# Side-chain replacements in a minibinder against an IrrE N-terminal-like domain

The target was an IrrE N-terminal-like domain-containing protein.

Target sequence: MTGKRTINKAACKRLAGEVRTELGLDTMQALDPWQLAELYGVRVLALGSLPLDQAVRDHFHNVRPHAFSGALLPHRNGAIIIENDAHPLARRRSTMSHEMAHVIGEHKFDTSLVNERGCRTADRLQEDEAAEISAELLVPSDAARRLARQKASDDEVALRFGVSIELARWRMNATGARIIARRAANYRRASGS

Starting binder sequence: MSEEDEKKEEILIEQMAELLEKIAEALEAGKPSKIDSVIKEVNEKYKKVTGEDYDFYIDLDVV

Here is the predicted structure of the unmutated complex.
């Protein structure tokens, strides 16, 4: 059995940074995923705007809102995103960034990958890559480190970047930003900074 | 965008609406195991529309 393949996180960070720069964002500015979609020629449709029977719309809006987050339909040189507009805005921003991460990563999908446990058409490596790109688009690791040095709370990170508190906490933990900031502060005290 | 591209786009949107309708029906019937066959059926229609051998992305949580 061969070892598990992993994504190149440095490449994902670099790619997300290039995309943010193309949008005119500095490290500390929140990304607007709808503006990102426009940059890439991606049309975005809310689930509520689809030609659906009322019962179907109610199913995914109210009965089982977690069942459907989004879909990406490749088309010509762009794509169409359909996203669940019943989700809170912070969740919709995360969904949109994840779909756009597939576009940015130039992923190709395989509907034969769908199974009872997970109904996704992207393989694990593609999902890991999309998650890393999306995370860097929403809350850059460099921003997390800077905010940790400023002793920002999870609430303050969430507000600044328009993400949920859970995602903000996850980014601050996953980047190790607070550990790095704590170690840097201890070193300065020990050395007589 | 050409008139042909606009027409293809409309067909793709209608196919996704059909997919969501069939998924909702499967879930209300308590048959989430049918969803993979529904997705594959719509993917075949998608390929006929696009003329290309590739698939679409969908993110479902039906557990």
């Amino acid at each position: 059995m061969t070892g598990k393949r992993t994504i190149n996180k440095a490449a994902c960070k670099r790619l997300a940074g290039e995309v943010r720069t193309e949008l005119g964002l500095d490290t500390m500015q929140a990304l607007d995923p709808w503006q990102l979609a426009e940059l890439y020629g991606v049309r975005v449709l809310a689930l509520g705007s689809l030609p659906l029977d009322q019962a179907v719309r109610d199913h995914f809006h109210n009965v089982r809102p977690h069942a459907f987050s989004g879909a990406l339909l490749p088309h010509r040189n762009g794509a169409i995103i359909i996203e669940n507009d019943a989700h809170p805005l912070a969740r919709r921003r995360s969904t949109m960034s994840h779909e756009m991460a597939h576009v940015i990563g130039e992923h190709k999908f395989d509907t034969s990958l769908v199974n009872e446990r997970g109904c996704r058409t992207a393989d694990r490596l593609q999902e890991d890559e999309a998650a890393e790109i999306s995370a860097e688009l929403l809350v850059p690791s460099d921003a997390a480190r800077r905010l940790a040095r400023q002793k920002a709370s999870d609430d303050e990170v969430a507000l600044r970047f328009g993400v949920s508190i859970e995602l903000a906490r996850w980014r601050m933990n996953a980047t190790g930003a607070r550990i790095i900031a704590r170690r840097a502060a201890n070193y300065r005290r020990a050395s007589g900074s | 965008m050409s008139e042909e591209d606009e027409k293809k786009e409309e067909i793709l949107i209608e196919q996704m609406a059909e997919l969501l309708e069939k998924i909702a029906e499967a879930l209300e019937a308590g048959k989430p195991s049918k969803i993979d066959s529904v997705i594959k059926e719509v993917n075949e229609k998608y390929k006929k529309v696009t003329g290309e051998d590739y698939d679409f992305y969908i993110d479902l949580d039906v557990v």

All structures and binding effects described here were computed, and only experiments could confirm them.

## The binder's strand and flanking loops

The first design carried p.Asp61Lys, in the loop after the binder's strand, where the aspartate had formed a backbone hydrogen bond with target Ala67. It came out far behind the starting binder in the prediction, which left that binder as the template, the best design so far. Lysine kept the bond, but binder Ile39 and Phe56 lost their packing on target Val114 and Thr111, respectively. The charge reversal may have been unfavorable, although the local contacts did not explain the loss.

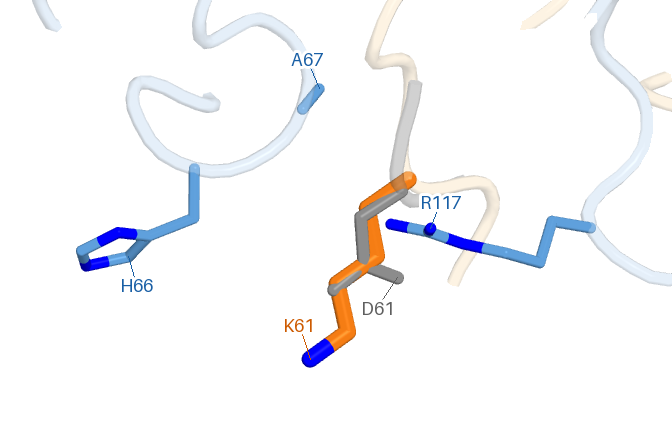
The p.Asp61Lys replacement near target His66, Ala67 and Arg117, with the old side chain in gray, the new one in orange and target residues in blue. The close-ups each come from a single predicted structure, whose polar contacts are dashed; the text follows the consensus of the predictions, so the two can differ.

The next replacement, p.Phe56Tyr, added a hydroxyl to a loop residue that had packed against target Leu73 and Thr111 and made a backbone hydrogen bond to target Thr121. This design came out ahead in the prediction and became the template. Tyrosine preserved the packing, while the Thr121 bond disappeared, as did one between binder Tyr57 and target Glu127. No new contact accounted for the gain, though a ring with a polar tip may suit a partly exposed site.

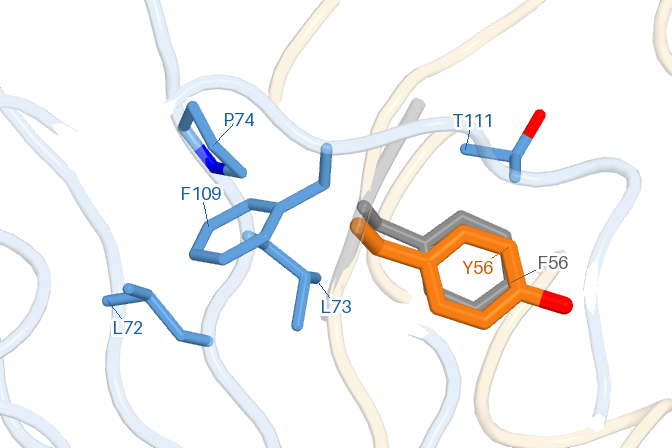
The p.Phe56Tyr replacement beside target Leu73, Pro74 and Thr111.

With p.Tyr56Lys, the ring resting on target Leu73 and Thr111 gave way to a flexible, charged chain. The prediction put this design far behind the template. Lysine only grazed target Pro74, Phe109 and Asp110, and neighboring binder Tyr57 lost its backbone bond to target Leu72 and its packing on target Leu72 and His102. The ring at position 56 therefore seemed to hold the start of the strand in place.

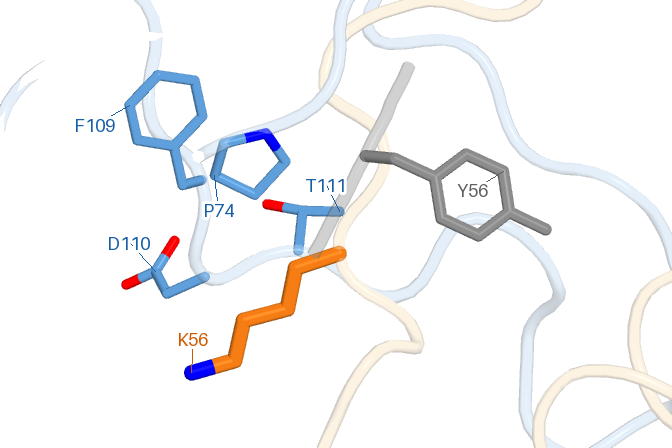
The p.Tyr56Lys replacement near target Pro74, Phe109 and Asp110, with the old binder laid onto the new pose.

Another design combined p.Asp36Tyr and p.Asn43Ile in the second helix with p.Asp61Val. Binder Asp36 and Asn43 had lightly touched target Val114 and Thr111, respectively, and Asp61 had bonded to the backbone of target Ala67. The combination came out far behind in the prediction. Tyr36 found no stable partner, Ile43 packed on Thr111, and Val61 kept the backbone bond, while binder Glu9 lost its packing on target Arg43. Removal of Asp61 was shared with the first design and may have mattered, but these replacements could not be separated.

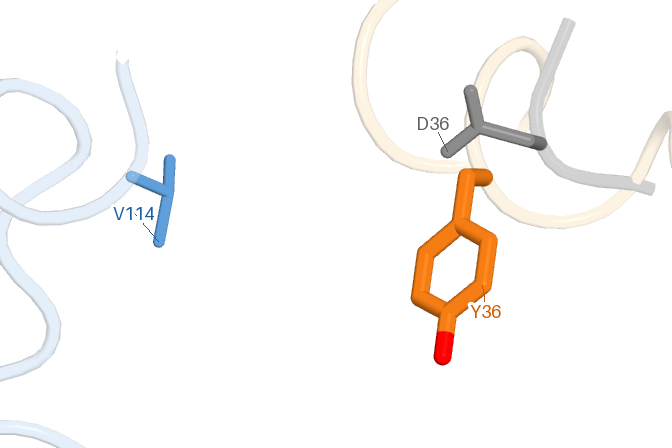
The p.Asp36Tyr replacement near target Val114.

Within the strand, p.Leu60Lys exchanged a leucine that had packed on target Phe68. In the prediction it finished far behind the template. Lysine made no lasting contact and the binder shifted, so that its Ile58 left target Ala71 and its Asp59 lost a backbone bond to target Ser69. New contacts along the first helix, including a salt bridge from binder Glu4 to target Arg76, did not compensate. The strand probably needed a nonpolar anchor against Phe68.

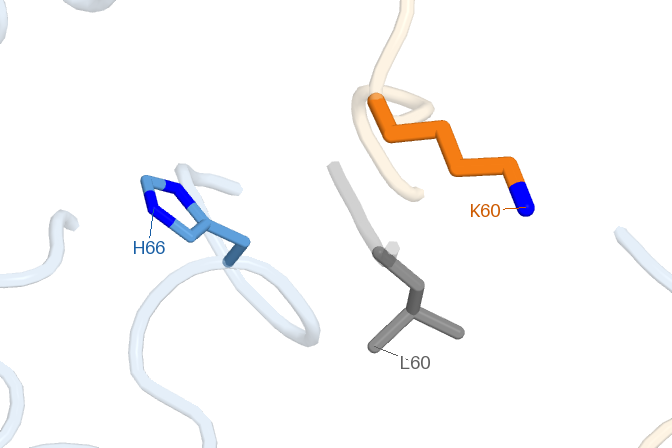
The p.Leu60Lys replacement near target His66, with the old binder laid onto the new pose.

## The first helix and adjoining contacts

The replacements p.Ala17Lys, p.Leu20Lys and p.Tyr57Asn were made together. In the first helix, Ala17 had brushed target Pro51 and Leu52, and Leu20 had packed on target Phe60 and Phe68. Binder Tyr57 had paired with the backbone of target Leu72 and lain against target Leu72, His102, Phe109 and Arg120. This design came out far behind, and the prediction gave no reliable binding arrangement. Placing charges on a nonpolar helix face while removing a ring from the strand plausibly disturbed both regions.

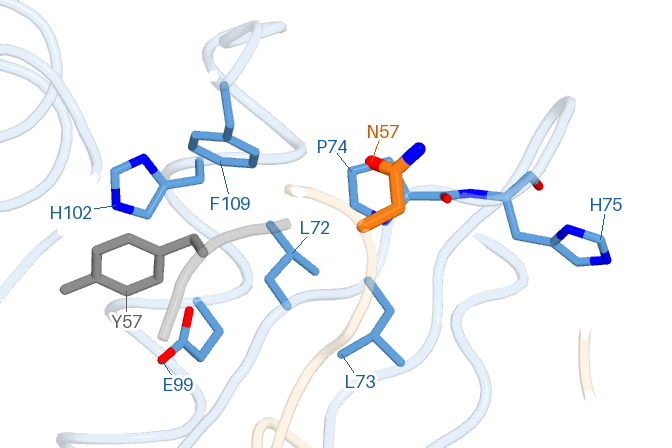
The p.Tyr57Asn replacement near target Leu72, Glu99, His102 and Phe109, with the variant laid onto the earlier design's pose.

The p.Ile13Val replacement shortened a first-helix side chain that had rested on target Leu45 and Pro51. The design came out about level in the prediction, and the template was retained. Valine reached target Leu45, Leu50, Pro51 and Ile80 only lightly, suggesting that this nonpolar patch tolerated a looser fit.

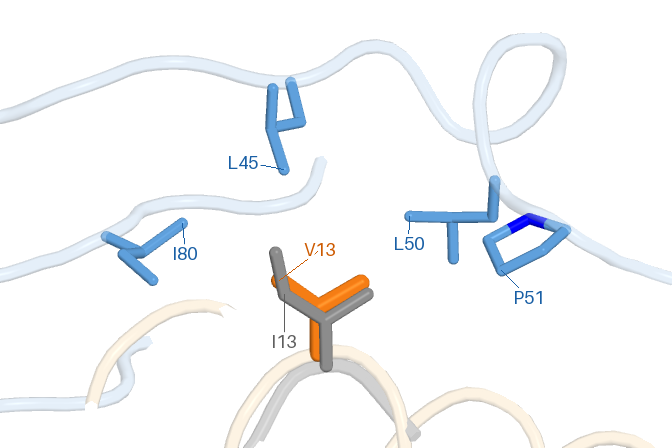
The p.Ile13Val replacement among target Leu45, Leu50, Pro51 and Ile80.

A further design joined p.Leu20Phe, p.Ala24Leu and p.Ile39Arg. Binder Leu20 had packed on target Phe60 and Phe68, Ala24 on target His59 and Phe60, and Ile39 had just reached target Thr111 and Val114. It fell far behind the template in the prediction, and no placement on the target could be trusted. Two larger side chains around Phe60 may have crowded the helix away, though the arginine could also have been responsible.

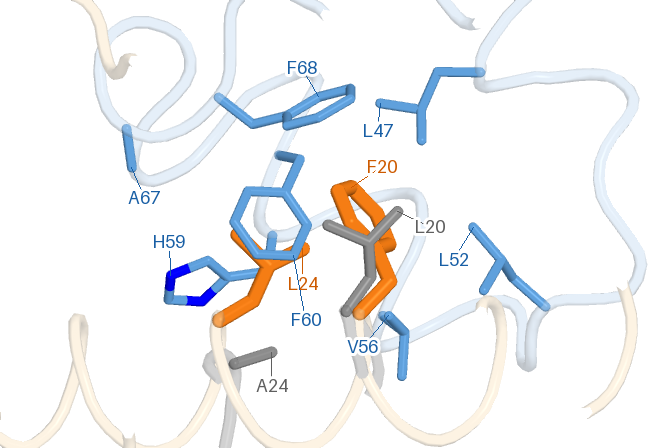
The p.Leu20Phe and p.Ala24Leu replacements near target His59, Phe60 and Phe68, with the variant laid onto the earlier design's pose.

## The strand and the target surface around it

The p.Leu60Ala replacement reduced the strand leucine on target Phe68 to a methyl group. The design came out far behind in the prediction. Alanine merely skimmed target His66, Ala67, Ser69 and Val114. As with lysine, binder Ile58 lost target Ala71, while binder Met16 gained packing on Phe68. Because an uncharged residue also fared poorly, the loss of leucine's nonpolar bulk was the likeliest common cause.

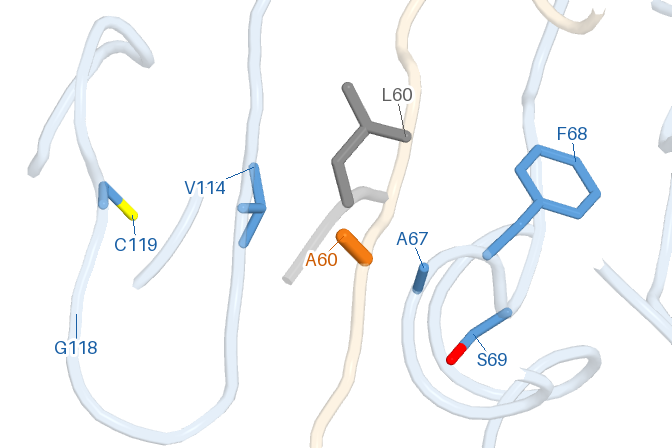
The p.Leu60Ala replacement beside target Ala67, Phe68, Ser69 and Val114.

In p.Tyr56Trp, a larger ring system took the place of the tyrosine lying on target Leu73 and Thr111. The prediction placed it behind the template, though less severely than lysine at this position. Tryptophan kept Leu73 but lost Thr111, and binder Glu9 no longer packed on target Arg43. A single six-membered ring apparently fitted best between these two target residues.

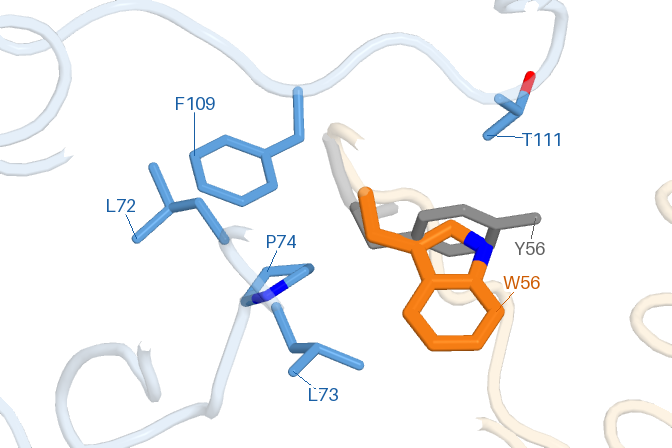
The p.Tyr56Trp replacement beside target Leu73, Pro74 and Thr111.

The adjacent replacement p.Tyr57His altered the residue that had paired with the backbone of target Leu72 and packed on target Leu72, His102, Phe109 and Arg120. It came out ahead in the prediction and was carried forward as the template. Histidine kept the backbone bond and the packing on His102 and Phe109, and added hydrogen bonds to target Glu99, His102 and Glu127. Its compact ring, whose nitrogens can donate or accept hydrogen bonds, probably matched this polar cluster better.

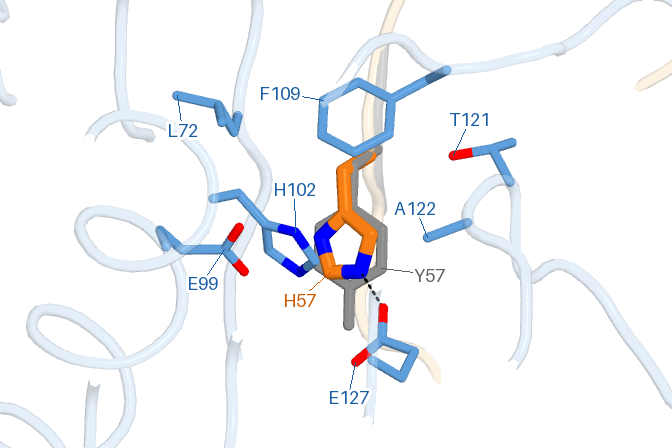
The p.Tyr57His replacement among target Glu99, His102, Phe109 and Glu127.

## The two helices and the interface rim

One design brought together p.Ile39Met, p.Tyr54Gly and p.Val63Asn. Binder Ile39 had packed on target Cys119, Tyr54 had made a backbone hydrogen bond to target Thr111, and the terminal Val63 had no consistent partner. Ahead in the prediction, this design became the template with all three replacements. Met39 only brushed target Val114, Gly54 only brushed Thr111, and Asn63 remained free. Elsewhere, binder Asp53 gained a salt bridge to target Arg76 and binder Ile13 packed on target Pro51, although binder Lys8 now lay near the like-charged Arg76. Glycine may have let the loop settle differently, but no replacement could be credited alone.

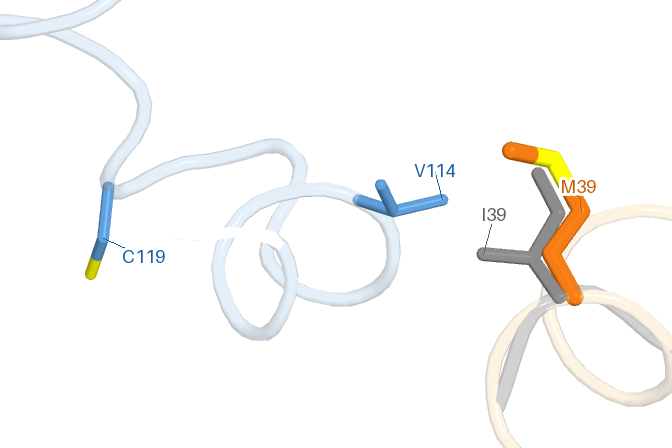
The p.Ile39Met replacement near target Val114 and Cys119.

The following design contained p.Leu20Thr, p.Asp36Glu and p.Lys40Glu. Binder Leu20 had sat against target Phe60 and Phe68, Asp36 against target Val114 and Asn115, and Lys40 marginally against Asn115. It came out far behind in the prediction, which yielded no dependable complex. A small polar threonine would cover the two phenylalanines poorly. Every design that altered Leu20 had lost its defined placement, although each carried other replacements too.

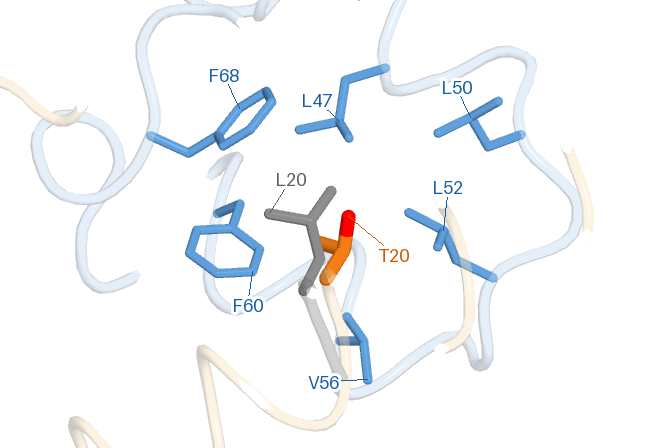
The p.Leu20Thr replacement near target Val56, Phe60 and Phe68.

On its own, p.Lys40Val removed the second-helix charge that had grazed target Asn115. The prediction left it roughly even with the template, and it was not kept. Valine lightly touched target Val114 and Asn115, while binder Asp36 and Asp55 lost packing on target Val114 and Thr111, respectively. These rim contacts appeared to contribute little.

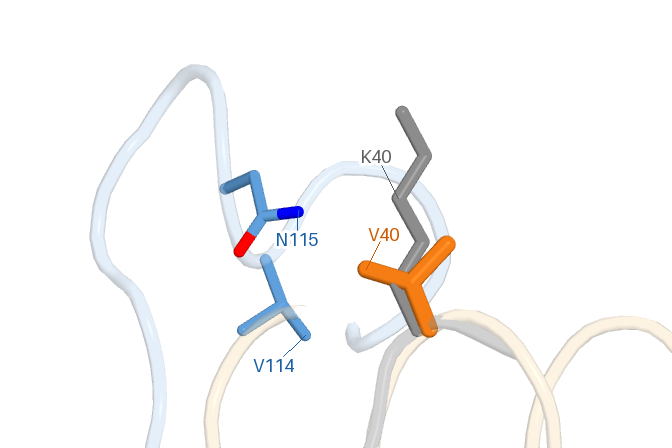
The p.Lys40Val replacement near target Val114 and Asn115.

Nearby, p.Val38Ala trimmed a residue that had no regular contact with the target. This design also came out level in the prediction, leaving the template unchanged. Alanine likewise made no contact, consistent with a position outside the interface.

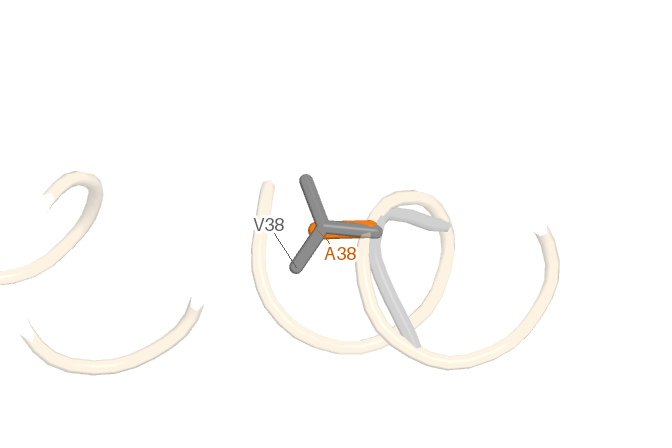
The p.Val38Ala replacement, with no target residue close enough to be drawn.

Along the first helix, p.Lys8Arg, p.Ala24Ile and p.Glu28Arg were combined. Binder Lys8 had packed on target His75 near target Arg76, Ala24 had rested on target His59 and Phe60, and Glu28 had hydrogen-bonded to His59. The design came out behind the template in the prediction. Arg8 and Ile24 kept their packing, but Arg28 only skimmed target Ala55 and His59, without the hydrogen bond. Binder Ile23 lost target Phe60, and the salt bridge from binder Asp53 to Arg76 disappeared. The lost polar contacts or the extra bulk at position 24 may have been responsible.

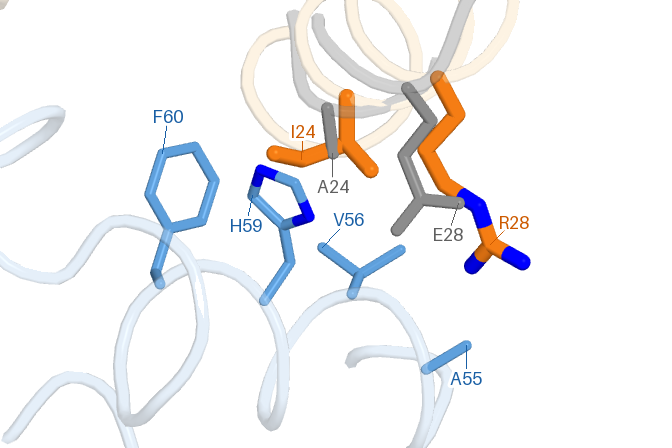
The p.Ala24Ile and p.Glu28Arg replacements near target Ala55, Val56, His59 and Phe60.

## Requirements of the interface

The best design carried p.Ile39Met, p.Tyr54Gly, p.Phe56Tyr, p.Tyr57His and p.Val63Asn. It came out far ahead of the starting binder in the prediction, with a confidently modelled interface.

Final binder sequence: MSEEDEKKEEILIEQMAELLEKIAEALEAGKPSKIDSVMKEVNEKYKKVTGEDGDYHIDLDVN

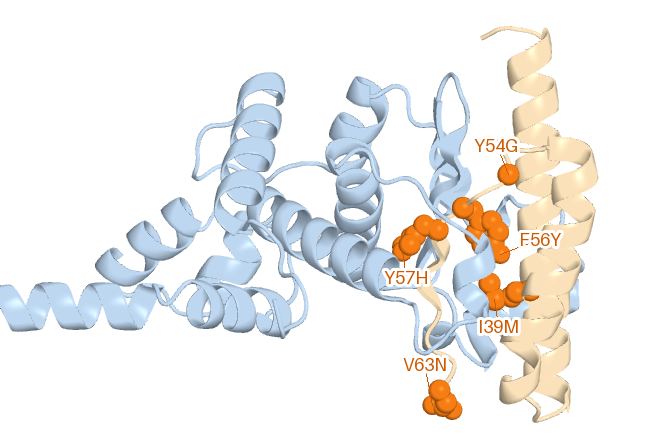
The whole final complex, with the target in pale blue, the binder in pale orange and the side chains that differ from the start as orange spheres.

The predictions favored a binder strand paired by backbone hydrogen bonds with the target between Ala67 and Leu72. On the binder, they preferred tyrosine at position 56 against target Leu73 and Thr111, histidine at 57 facing target Glu99, His102 and Glu127, and leucine at 60 on target Phe68. Aspartate was the best residue tried at 61, for reasons that remained unclear.

The favored designs also kept a nonpolar face on the first helix, with binder Met16 on target Ala71, Leu73 and Ile82, Leu20 on target Phe60 and Phe68, and a small Ala24 against target His59 and Phe60. Polar contacts bordered it, from binder Glu9 to target Arg43 and from binder Glu28 to target His59. Binder positions 13, 38 and 40 tolerated the smaller nonpolar residues tried there.

The predictions argued against lysine at binder positions 56, 60 or 61, tryptophan at 56 and alanine at 60. Less certainly, because the evidence came from combined replacements, they disfavored changing Leu20, enlarging Ala24 or reversing the charge of Glu28.